# Mutating a minibinder against a DUF3253 domain-containing protein

The target is a DUF3253 domain-containing protein from Alphaproteobacteria.

Target sequence: MTNAEALEAEILRQTTERGSDKSICPSEVARALAADEETWRRLMGPIRAAAIRLARAGQVEILRKGKPVDPTAEIRGVIRLRKSAT

Starting binder sequence: SEEKEKKRIQLLGMLQFIMGKMEDVENTLDLEAMISLIKSAAEYLKDLRKLGDEETVKEITEFIAKVVGKFVIKYKKKNQ

Computed backbone of the complex, before any changes:
């Protein structure tokens, strides 16, 4: 199992557990996978990249201010993640 | 640059974590924890502003002002 696969799996686990009506913060994924703050911080970039890969594959939605955004466009600012309804 | 974008993403991740903790602390009314969270957020926001992401700084600052405002009202009621 690769680090990228582990990040995607945890995103899917948390978004599925939370349900398609709610969302998670990317840092919740880092907290679940890292034992210390330094590792946790280093995972934030890779987690965001994994979320984008999943969103492009249609498995999650990336939310800005409560609304889904185009995962192929540049995404800036605060995001949340939600399980795709489909 | 790639290095600046990577740092921006890390700072944003840390700030989003703190925002979630602030919502938890607003409900538990832990003053010491809230003060610690505000101090940490201020340092990360300063770094994010140095990277030129002023729109994100504004977005997060507005959130912090709202949650801290709610906390203060609740905290004063509990202790008055």
């Amino acid at each position: 199992m690769t680090n990228a696969e582990a990040l995607e799996a945890e995103i899917l686990r948390q978004t599925t557990e939370r349900g398609s009506d709610k969302s998670i913060c990317p840092s919740e994924v880092a907290r679940a996978l890292a034992a210390d703050e330094e590792t946790w911080r280093r995972l934030m970039g890779p987690i965001r990249a994994a979320a984008i890969r999943l969103a492009r594959a249609g498995q999650v939605e990336i939310l800005r201010k409560g609304k889904p955004v185009d995962p192929t466009a540049e995404i800036r600012g605060v995001i949340r993640l939600r399980k795709s309804a489909t | 640059s790639e290095e600046k974008e990577k740092k921006r993403i890390q700072l944003l991740g840390m700030l989003q974590f703190i925002m979630g903790k602030m919502e938890d602390v607003e409900n538990t009314l832990d003053l010491e924890a809230m003060i610690s969270l505000i101090k940490s957020a201020a340092e990360y926001l300063k770094d994010l502003r140095k990277l030129g992401d002023e729109e994100t700084v504004k977005e997060i600052t507005e959130f912090i002002a709202k949650v801290v405002g709610k906390f203060v009202i609740k905290y004063k009621k509990k202790n008055q």

Every structure and outcome here is computed, so each verdict rests on a prediction and not on a laboratory measurement.

## Mutant 1: E59R

Only mutants predicted to improve binding make the cut. Does the binder mutation E59R qualify?

It doesn't; predicted binding drops sharply. In helix 3, E59 forms a salt bridge with target R64 and rests against target V78. With arginine, the binder cannot be placed reliably, so there are no new contacts to inspect. Repulsion from R64 is a plausible cause. The starting design stays.

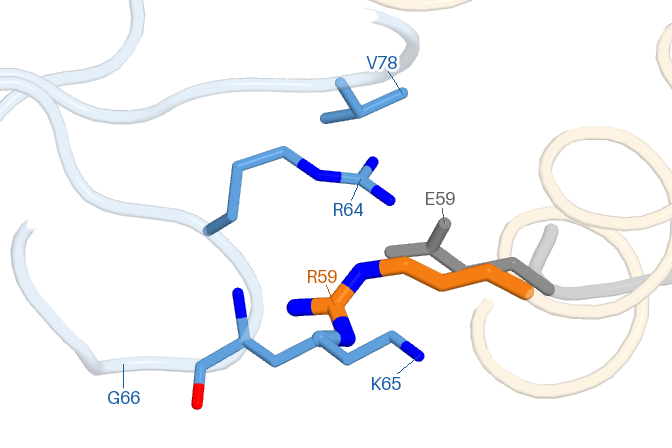
E59R near target R64, K65 and V78, with the old side chain gray, the new one orange and target residues blue. Dashes in these pictures mark polar contacts in a single prediction; the text goes by what most predictions agree on, which may be fewer bonds.

## Mutant 2: M14G

If M14G goes into the binder, is the modelled complex more or less stable?

About equally stable. M14, in helix 1, lies against target W40 and R41. Glycine keeps no consistent contact, and binder F17 also loses touch with target S27. The methionine's packing seems to add little in this design. The mutation is not kept.

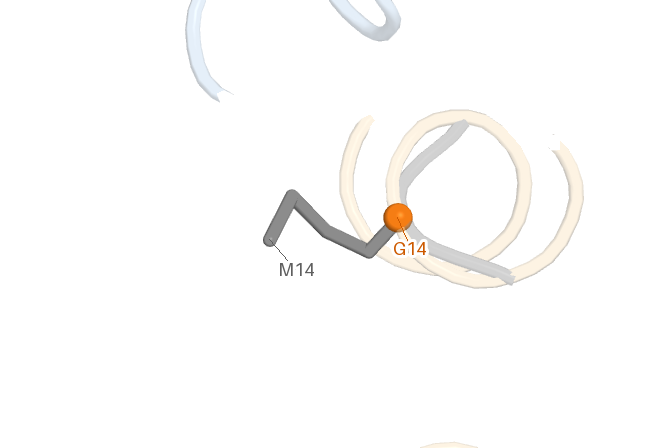
M14G, with the old binder laid onto the new pose and no target residue close enough to draw.

## Mutant 3: L12Y

Would you expect L12Y to destabilise the binder–target complex?

No, the complex is predicted to be stabilised. L12, in helix 1, touches target G77 and V78. Tyrosine lies against target R48, R76 and G77 and hydrogen bonds to the G77 backbone. The pose shifts: binder Q16 reaches target P26, while binder E59 and I60 leave V78. A flat ring with a polar tip plausibly suits a site made of arginines and exposed loop backbone. This becomes the best design so far.

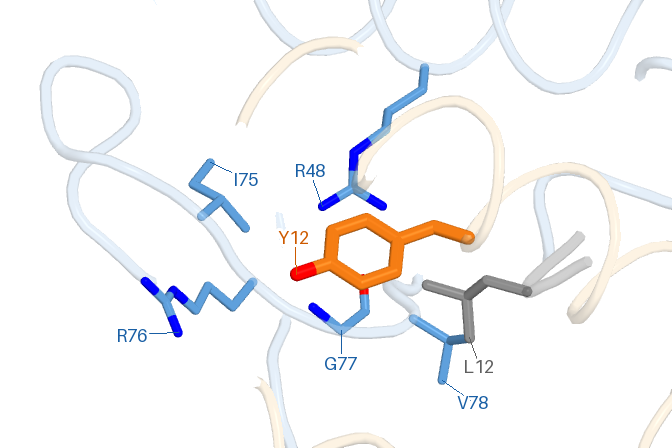
L12Y beside target R48, R76, G77 and V78.

## Mutant 4: D24T

Is the binder predicted to bind the target better with D24T?

No, about the same. In the best design so far, D24 of helix 1 forms a salt bridge with target R31, whereas threonine makes no lasting contact. The bridge appears dispensable, as ion pairs often are when water competes for them. D24 stays.

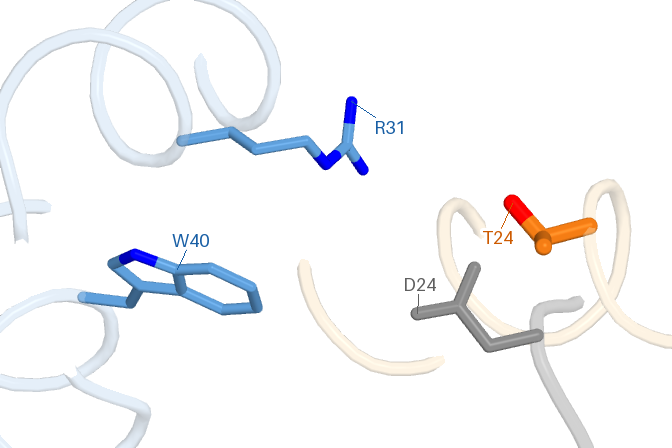
D24T near target R31 and W40.

## Mutant 5: Y12E

Suppose there is budget only for predicted gains in binding. Does Y12E qualify?

It doesn't; computed binding falls a long way. Glutamate at this helix 1 position keeps a hydrogen bond to the target G77 backbone and adds a salt bridge with target R48, while binder E59 regains target V78. However, the ring's packing against target R48, R76 and G77 is gone. A complementary charge apparently cannot replace that broad contact, and Y12 stays.

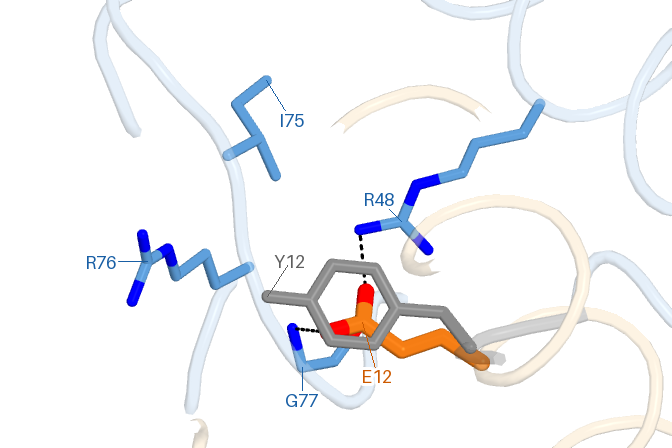
Y12E among target R48, I75, R76 and G77.

## Mutant 6: T56D

With T56D in the binder, is the complex expected to be more or less stable?

Much less stable, by prediction. T56, in helix 3, sits against target G77. Aspartate only grazes target R76 and G77, although binder I60 recovers contact with target V78. A carboxylate may be costly to hold beside this loop when it finds no salt bridge in return. The mutation is dropped.

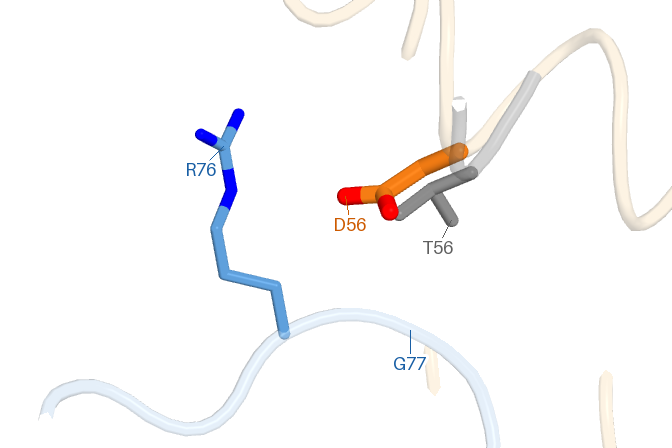
T56D next to target R76 and G77.

## Mutant 7: Q16D

Would you expect Q16D to destabilise the complex?

Yes, the modelled complex is destabilised. From helix 1, Q16 touches target C25, P26, M44 and V78 and hydrogen bonds to the backbone of target I79. Aspartate retains only C25 and bonds instead to the side chain and backbone of target S27. Binder D53 also gains a salt bridge with target R76. These gains seem not to make up for glutamine's longer reach and its amide, so Q16 stays.

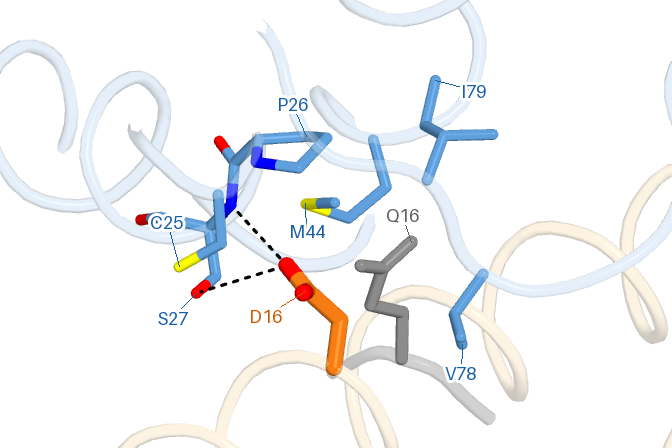
Q16D with target C25, P26, S27, M44, V78 and I79.

## Mutant 8: Y12F

Does Y12F give better predicted binding?

No, far worse. Phenylalanine in helix 1 still lies against target R48, R76 and G77, but the hydrogen bond to the G77 backbone disappears. A salt bridge from binder D53 to R76 and contact between binder I60 and target V78 do not rescue it. Since the two side chains differ only by a hydroxyl, that group appears important, perhaps through the lost bond. Y12 is retained.

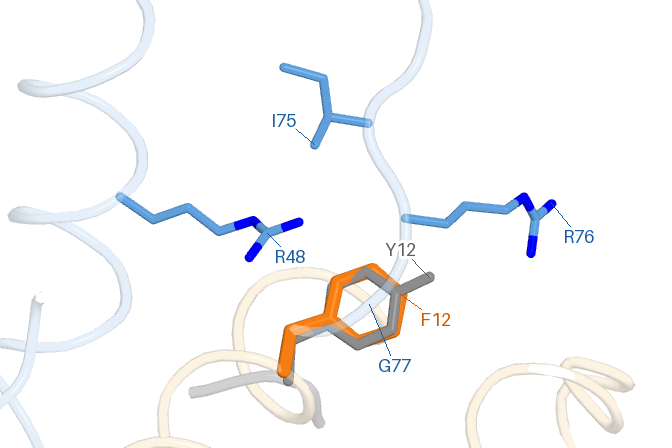
Y12F beside target R48, I75, R76 and G77.

## Mutant 9: E59Q

A mutation is kept only if predicted binding improves. Does E59Q qualify?

It qualifies; predicted binding goes up. Position 59 in helix 3 trades its salt bridge with target R64 for a hydrogen bond, touches target K65 and V78, and bonds to the V78 backbone. Binder E55 now forms a salt bridge with R64, and binder T56 hydrogen bonds to it. An amide can both donate and accept hydrogen bonds, which may support this wider network. E59Q joins L12Y in the best design so far.

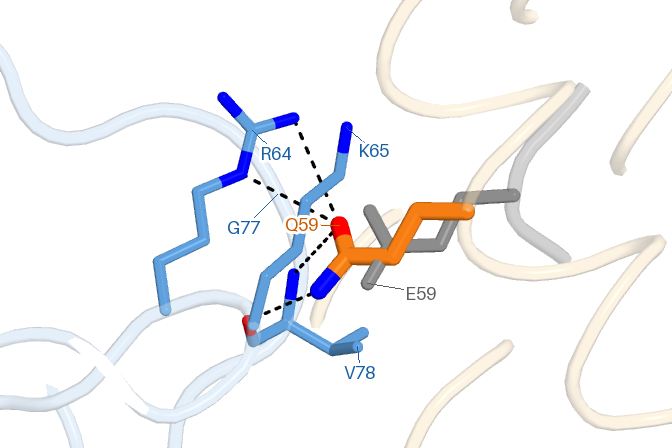
E59Q near target R64, K65, G77 and V78.

## Mutant 10: G20L

If G20L goes into the binder, is the computed complex more or less stable?

Less stable. G20, in helix 1, hydrogen bonds through its backbone to target R31. Leucine replaces that bond with packing against target S27, E28 and R31. Binder F17 gains target E37, but binder Q16 loses target M44, and binder K21 loses its packing against target E37 and W40. The added bulk probably disturbs the close seating of the helix. G20 stays.

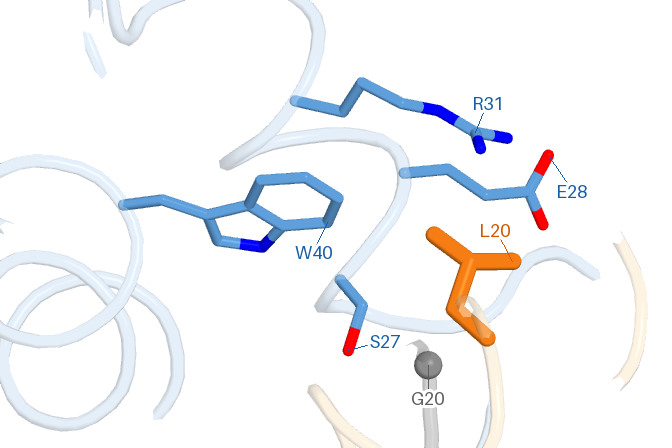
G20L with target S27, E28, R31 and W40.

## Mutant 11: A42G

Would you expect A42G to destabilise the binder–target complex?

No, predicted stability stays about the same. Position 42 is in helix 2, and neither alanine nor glycine makes regular contact with the target. Glycine generally weakens helices, but no clear cost shows here. The mutation is not carried forward.

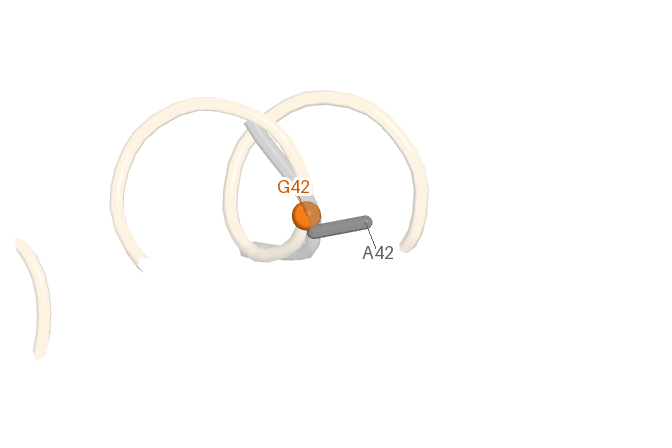
A42G, with no target residue near enough to draw.

## Mutant 12: T56S

Is the binder expected to bind better with T56S?

Yes, better. In helix 3, T56 hydrogen bonds to target R64 and rests on target G77. Serine instead bonds to the G77 backbone, and binder D53, in a nearby loop, gains a salt bridge with target R76. Removing the methyl group may let the hydroxyl turn toward the target's backbone. T56S is added to the best design so far.

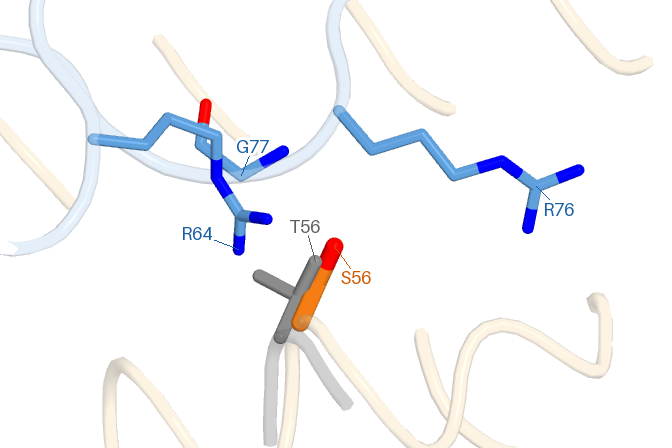
T56S beside target R64, R76 and G77.

## Mutant 13: G13W

If the budget covers only mutants with improved predicted binding, does G13W qualify?

It doesn't; predicted binding falls steeply. G13, in helix 1, only brushes target M44. Tryptophan touches target P26, S27 and M44 and hydrogen bonds to the M44 backbone, yet binder G20 loses its backbone bond to target R31. Despite its extra contacts, the large ring may wedge the helix out of position. The mutation is discarded.

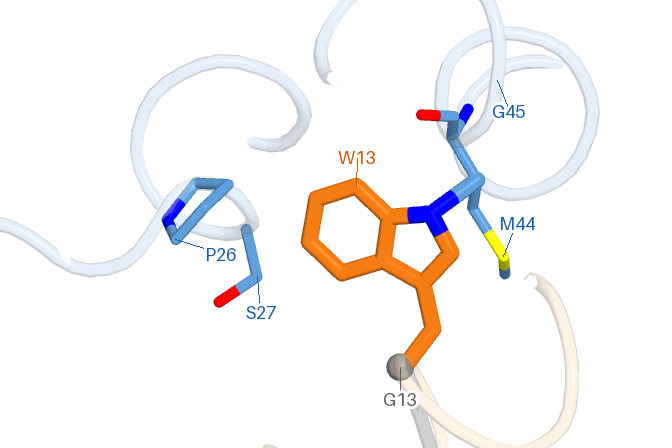
G13W near target P26, S27, M44 and G45, with the old binder laid onto the new pose.

## Mutant 14: Q59Y

Does Q59Y make the modelled complex more or less stable?

Less stable. Tyrosine in helix 3 keeps contact with target K65 and V78, but it lets go of target R64 and makes neither of glutamine's hydrogen bonds, to R64 and to the V78 backbone. This site seems to reward well-placed polar groups more than a large surface. Q59 stays.

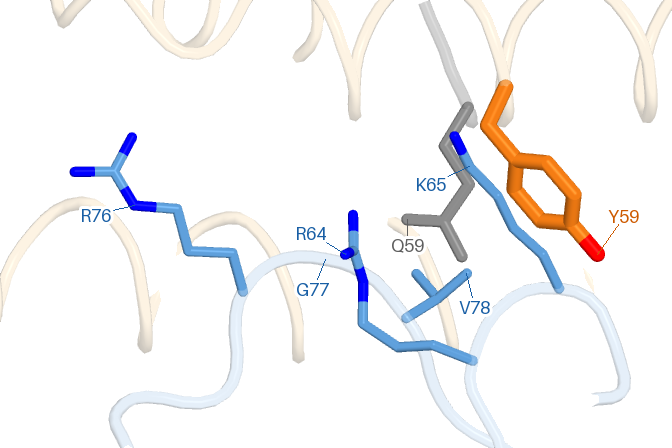
Q59Y near target R64, K65 and V78.

## Mutant 15: F17A

Would you expect F17A to destabilise the complex?

Yes, and the predicted loss is large. F17, in helix 1, lies against target W40 and R41. Alanine reaches only W40, and the backbone bond from binder G20 to target R31 is lost too. A methyl group probably covers too little of this target helix to steady the binder. F17 is retained.

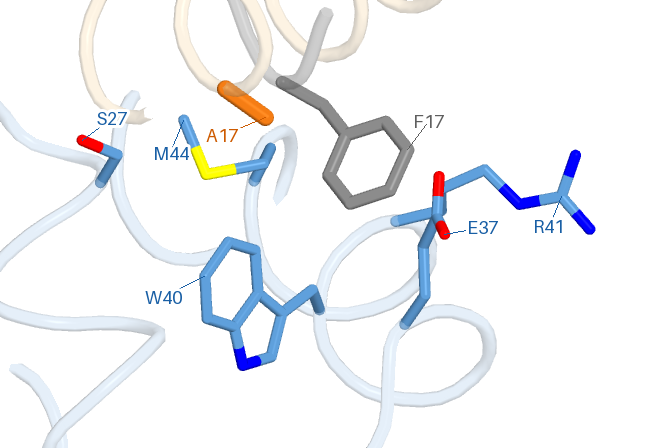
F17A with target E37, W40, R41 and M44.

## Mutant 16: Q59R

Is predicted binding better with Q59R?

No, worse. Arginine in helix 3 touches target R64 and K65, bringing its positive charge close to theirs. Glutamine's hydrogen bonds to R64 and the target V78 backbone are gone. Repulsion and lost bonding likely both contribute, in line with E59R. Q59 stays.

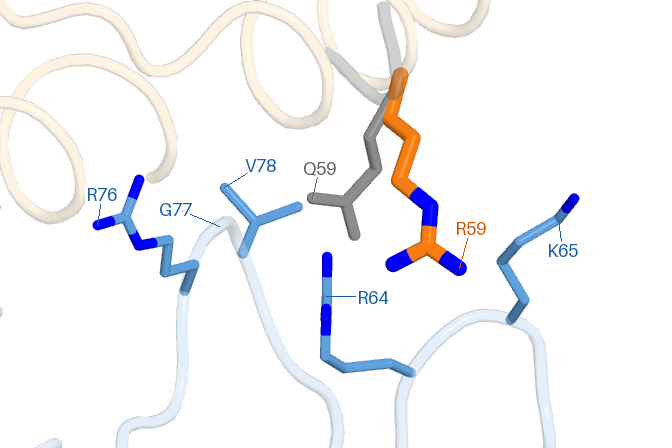
Q59R beside target R64, K65 and V78.

## Mutant 17: Y12L

Only a predicted gain in binding earns a place. Does Y12L qualify?

It doesn't; computed binding goes down sharply. Restoring the original leucine in helix 1 keeps contact with target R48 and G77 but gives up target R76. Binder R8, I9 and D53 gain packing against target E74, R48 and R76, respectively, while binder Q16, G20 and Q59 lose contacts with target C25, R31 and K65. Y12 shows no hydrogen bond to G77 in the best design so far, so its value probably extends to how it seats the whole binder. It stays.

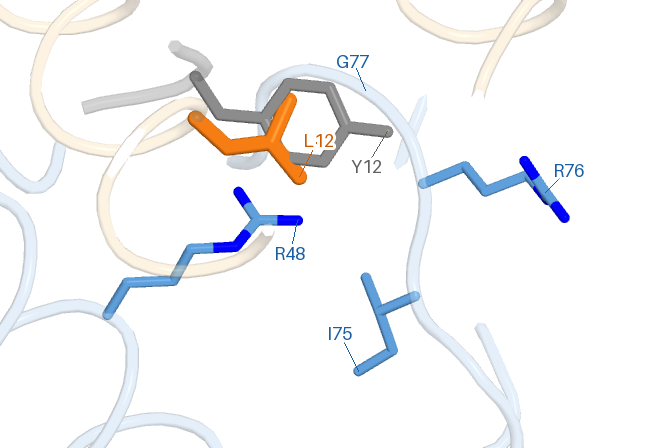
Y12L among target R48, I75, R76 and G77.

## Mutant 18: G13A

If G13A goes into the binder, is the predicted complex more or less stable?

More stable. Where glycine in helix 1 hardly reaches target M44, alanine settles against it. Binder F17 gains contact with target E37, and binder S56 adds a hydrogen bond to target R64. A methyl group seems to fill a gap too small for tryptophan, and alanine's preference for helices may also help. G13A enters the best design so far.

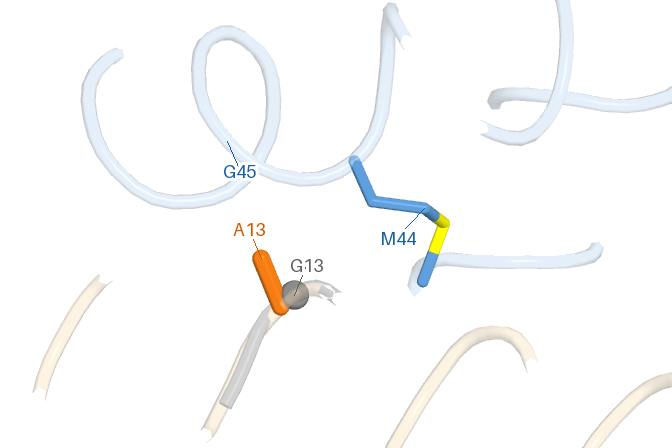
G13A next to target M44 and G45.

## Mutant 19: F17N

Would you expect F17N to destabilise the binder–target complex?

Yes, the complex is predicted to be greatly destabilised. F17 in helix 1 now spans target E37, W40 and R41, while asparagine touches only W40. Binder G20 again loses its bond to target R31. Binder Y12 regains its bond to the target G77 backbone, and binder E5 no longer sits close to the like charge of target E74, but neither change compensates. As with alanine, the missing ring is the likely cause. F17 stays.

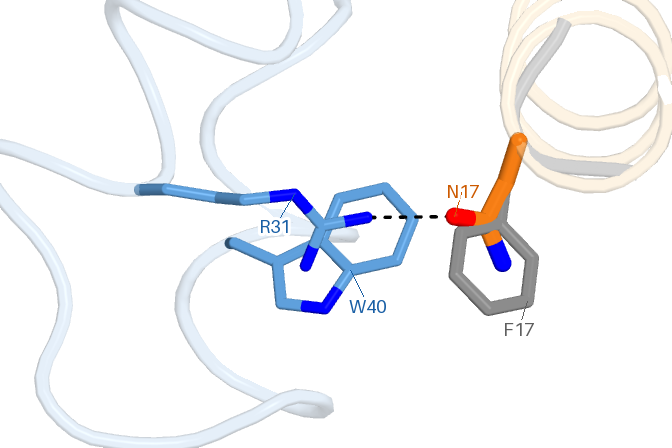
F17N near target R31 and W40, with the old binder laid onto the new pose.

## The final design and what the target favors

The best design overall is mutant 18, which carries L12Y, G13A, T56S and E59Q. It is predicted to bind far better than the starting design, and its interface is modelled with confidence.

Final binder sequence: SEEKEKKRIQLYAMLQFIMGKMEDVENTLDLEAMISLIKSAAEYLKDLRKLGDEESVKQITEFIAKVVGKFVIKYKKKNQ

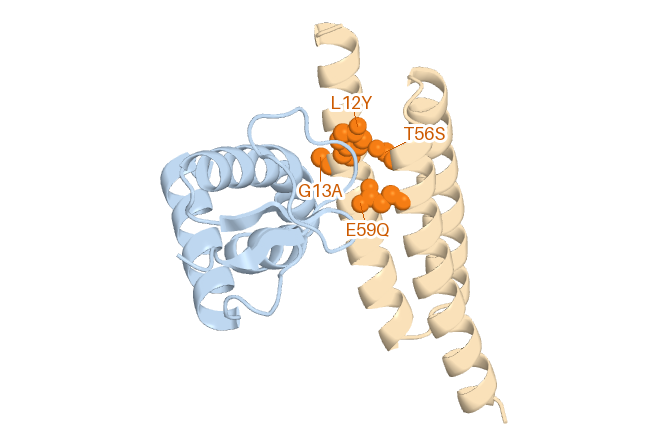
The whole final complex, with the target pale blue, the binder pale orange and the side chains that differ from the start as orange spheres.

The predictions favor an interface carried by binder positions 12, 16 and 17 in helix 1, together with 56 and 59 in helix 3. Position 12 does best with tyrosine, whose ring and hydroxyl both seem to matter beside target R48, R76 and G77. Position 16 prefers glutamine to aspartate for reaching the target I79 backbone, and position 17 favors an aromatic ring against target W40 and R41. Where helix 1 runs close to the target, small residues do best: alanine at 13 and glycine at 20.

In helix 3, the predictions favor neutral polar side chains that bond to the target's loop backbone, with serine at 56 meeting target G77 and glutamine at 59 meeting target V78. The mutations tried at binder positions 14, 24 and 42 make little difference.

The predictions argue against bulk at binder positions 13 and 20, smaller side chains at 12 and 17, and arginine or tyrosine at 59. They also discourage adding acids simply because the target site is rich in arginine: at binder positions 12, 16 and 56, a negative charge does worse than a neutral side chain that fits.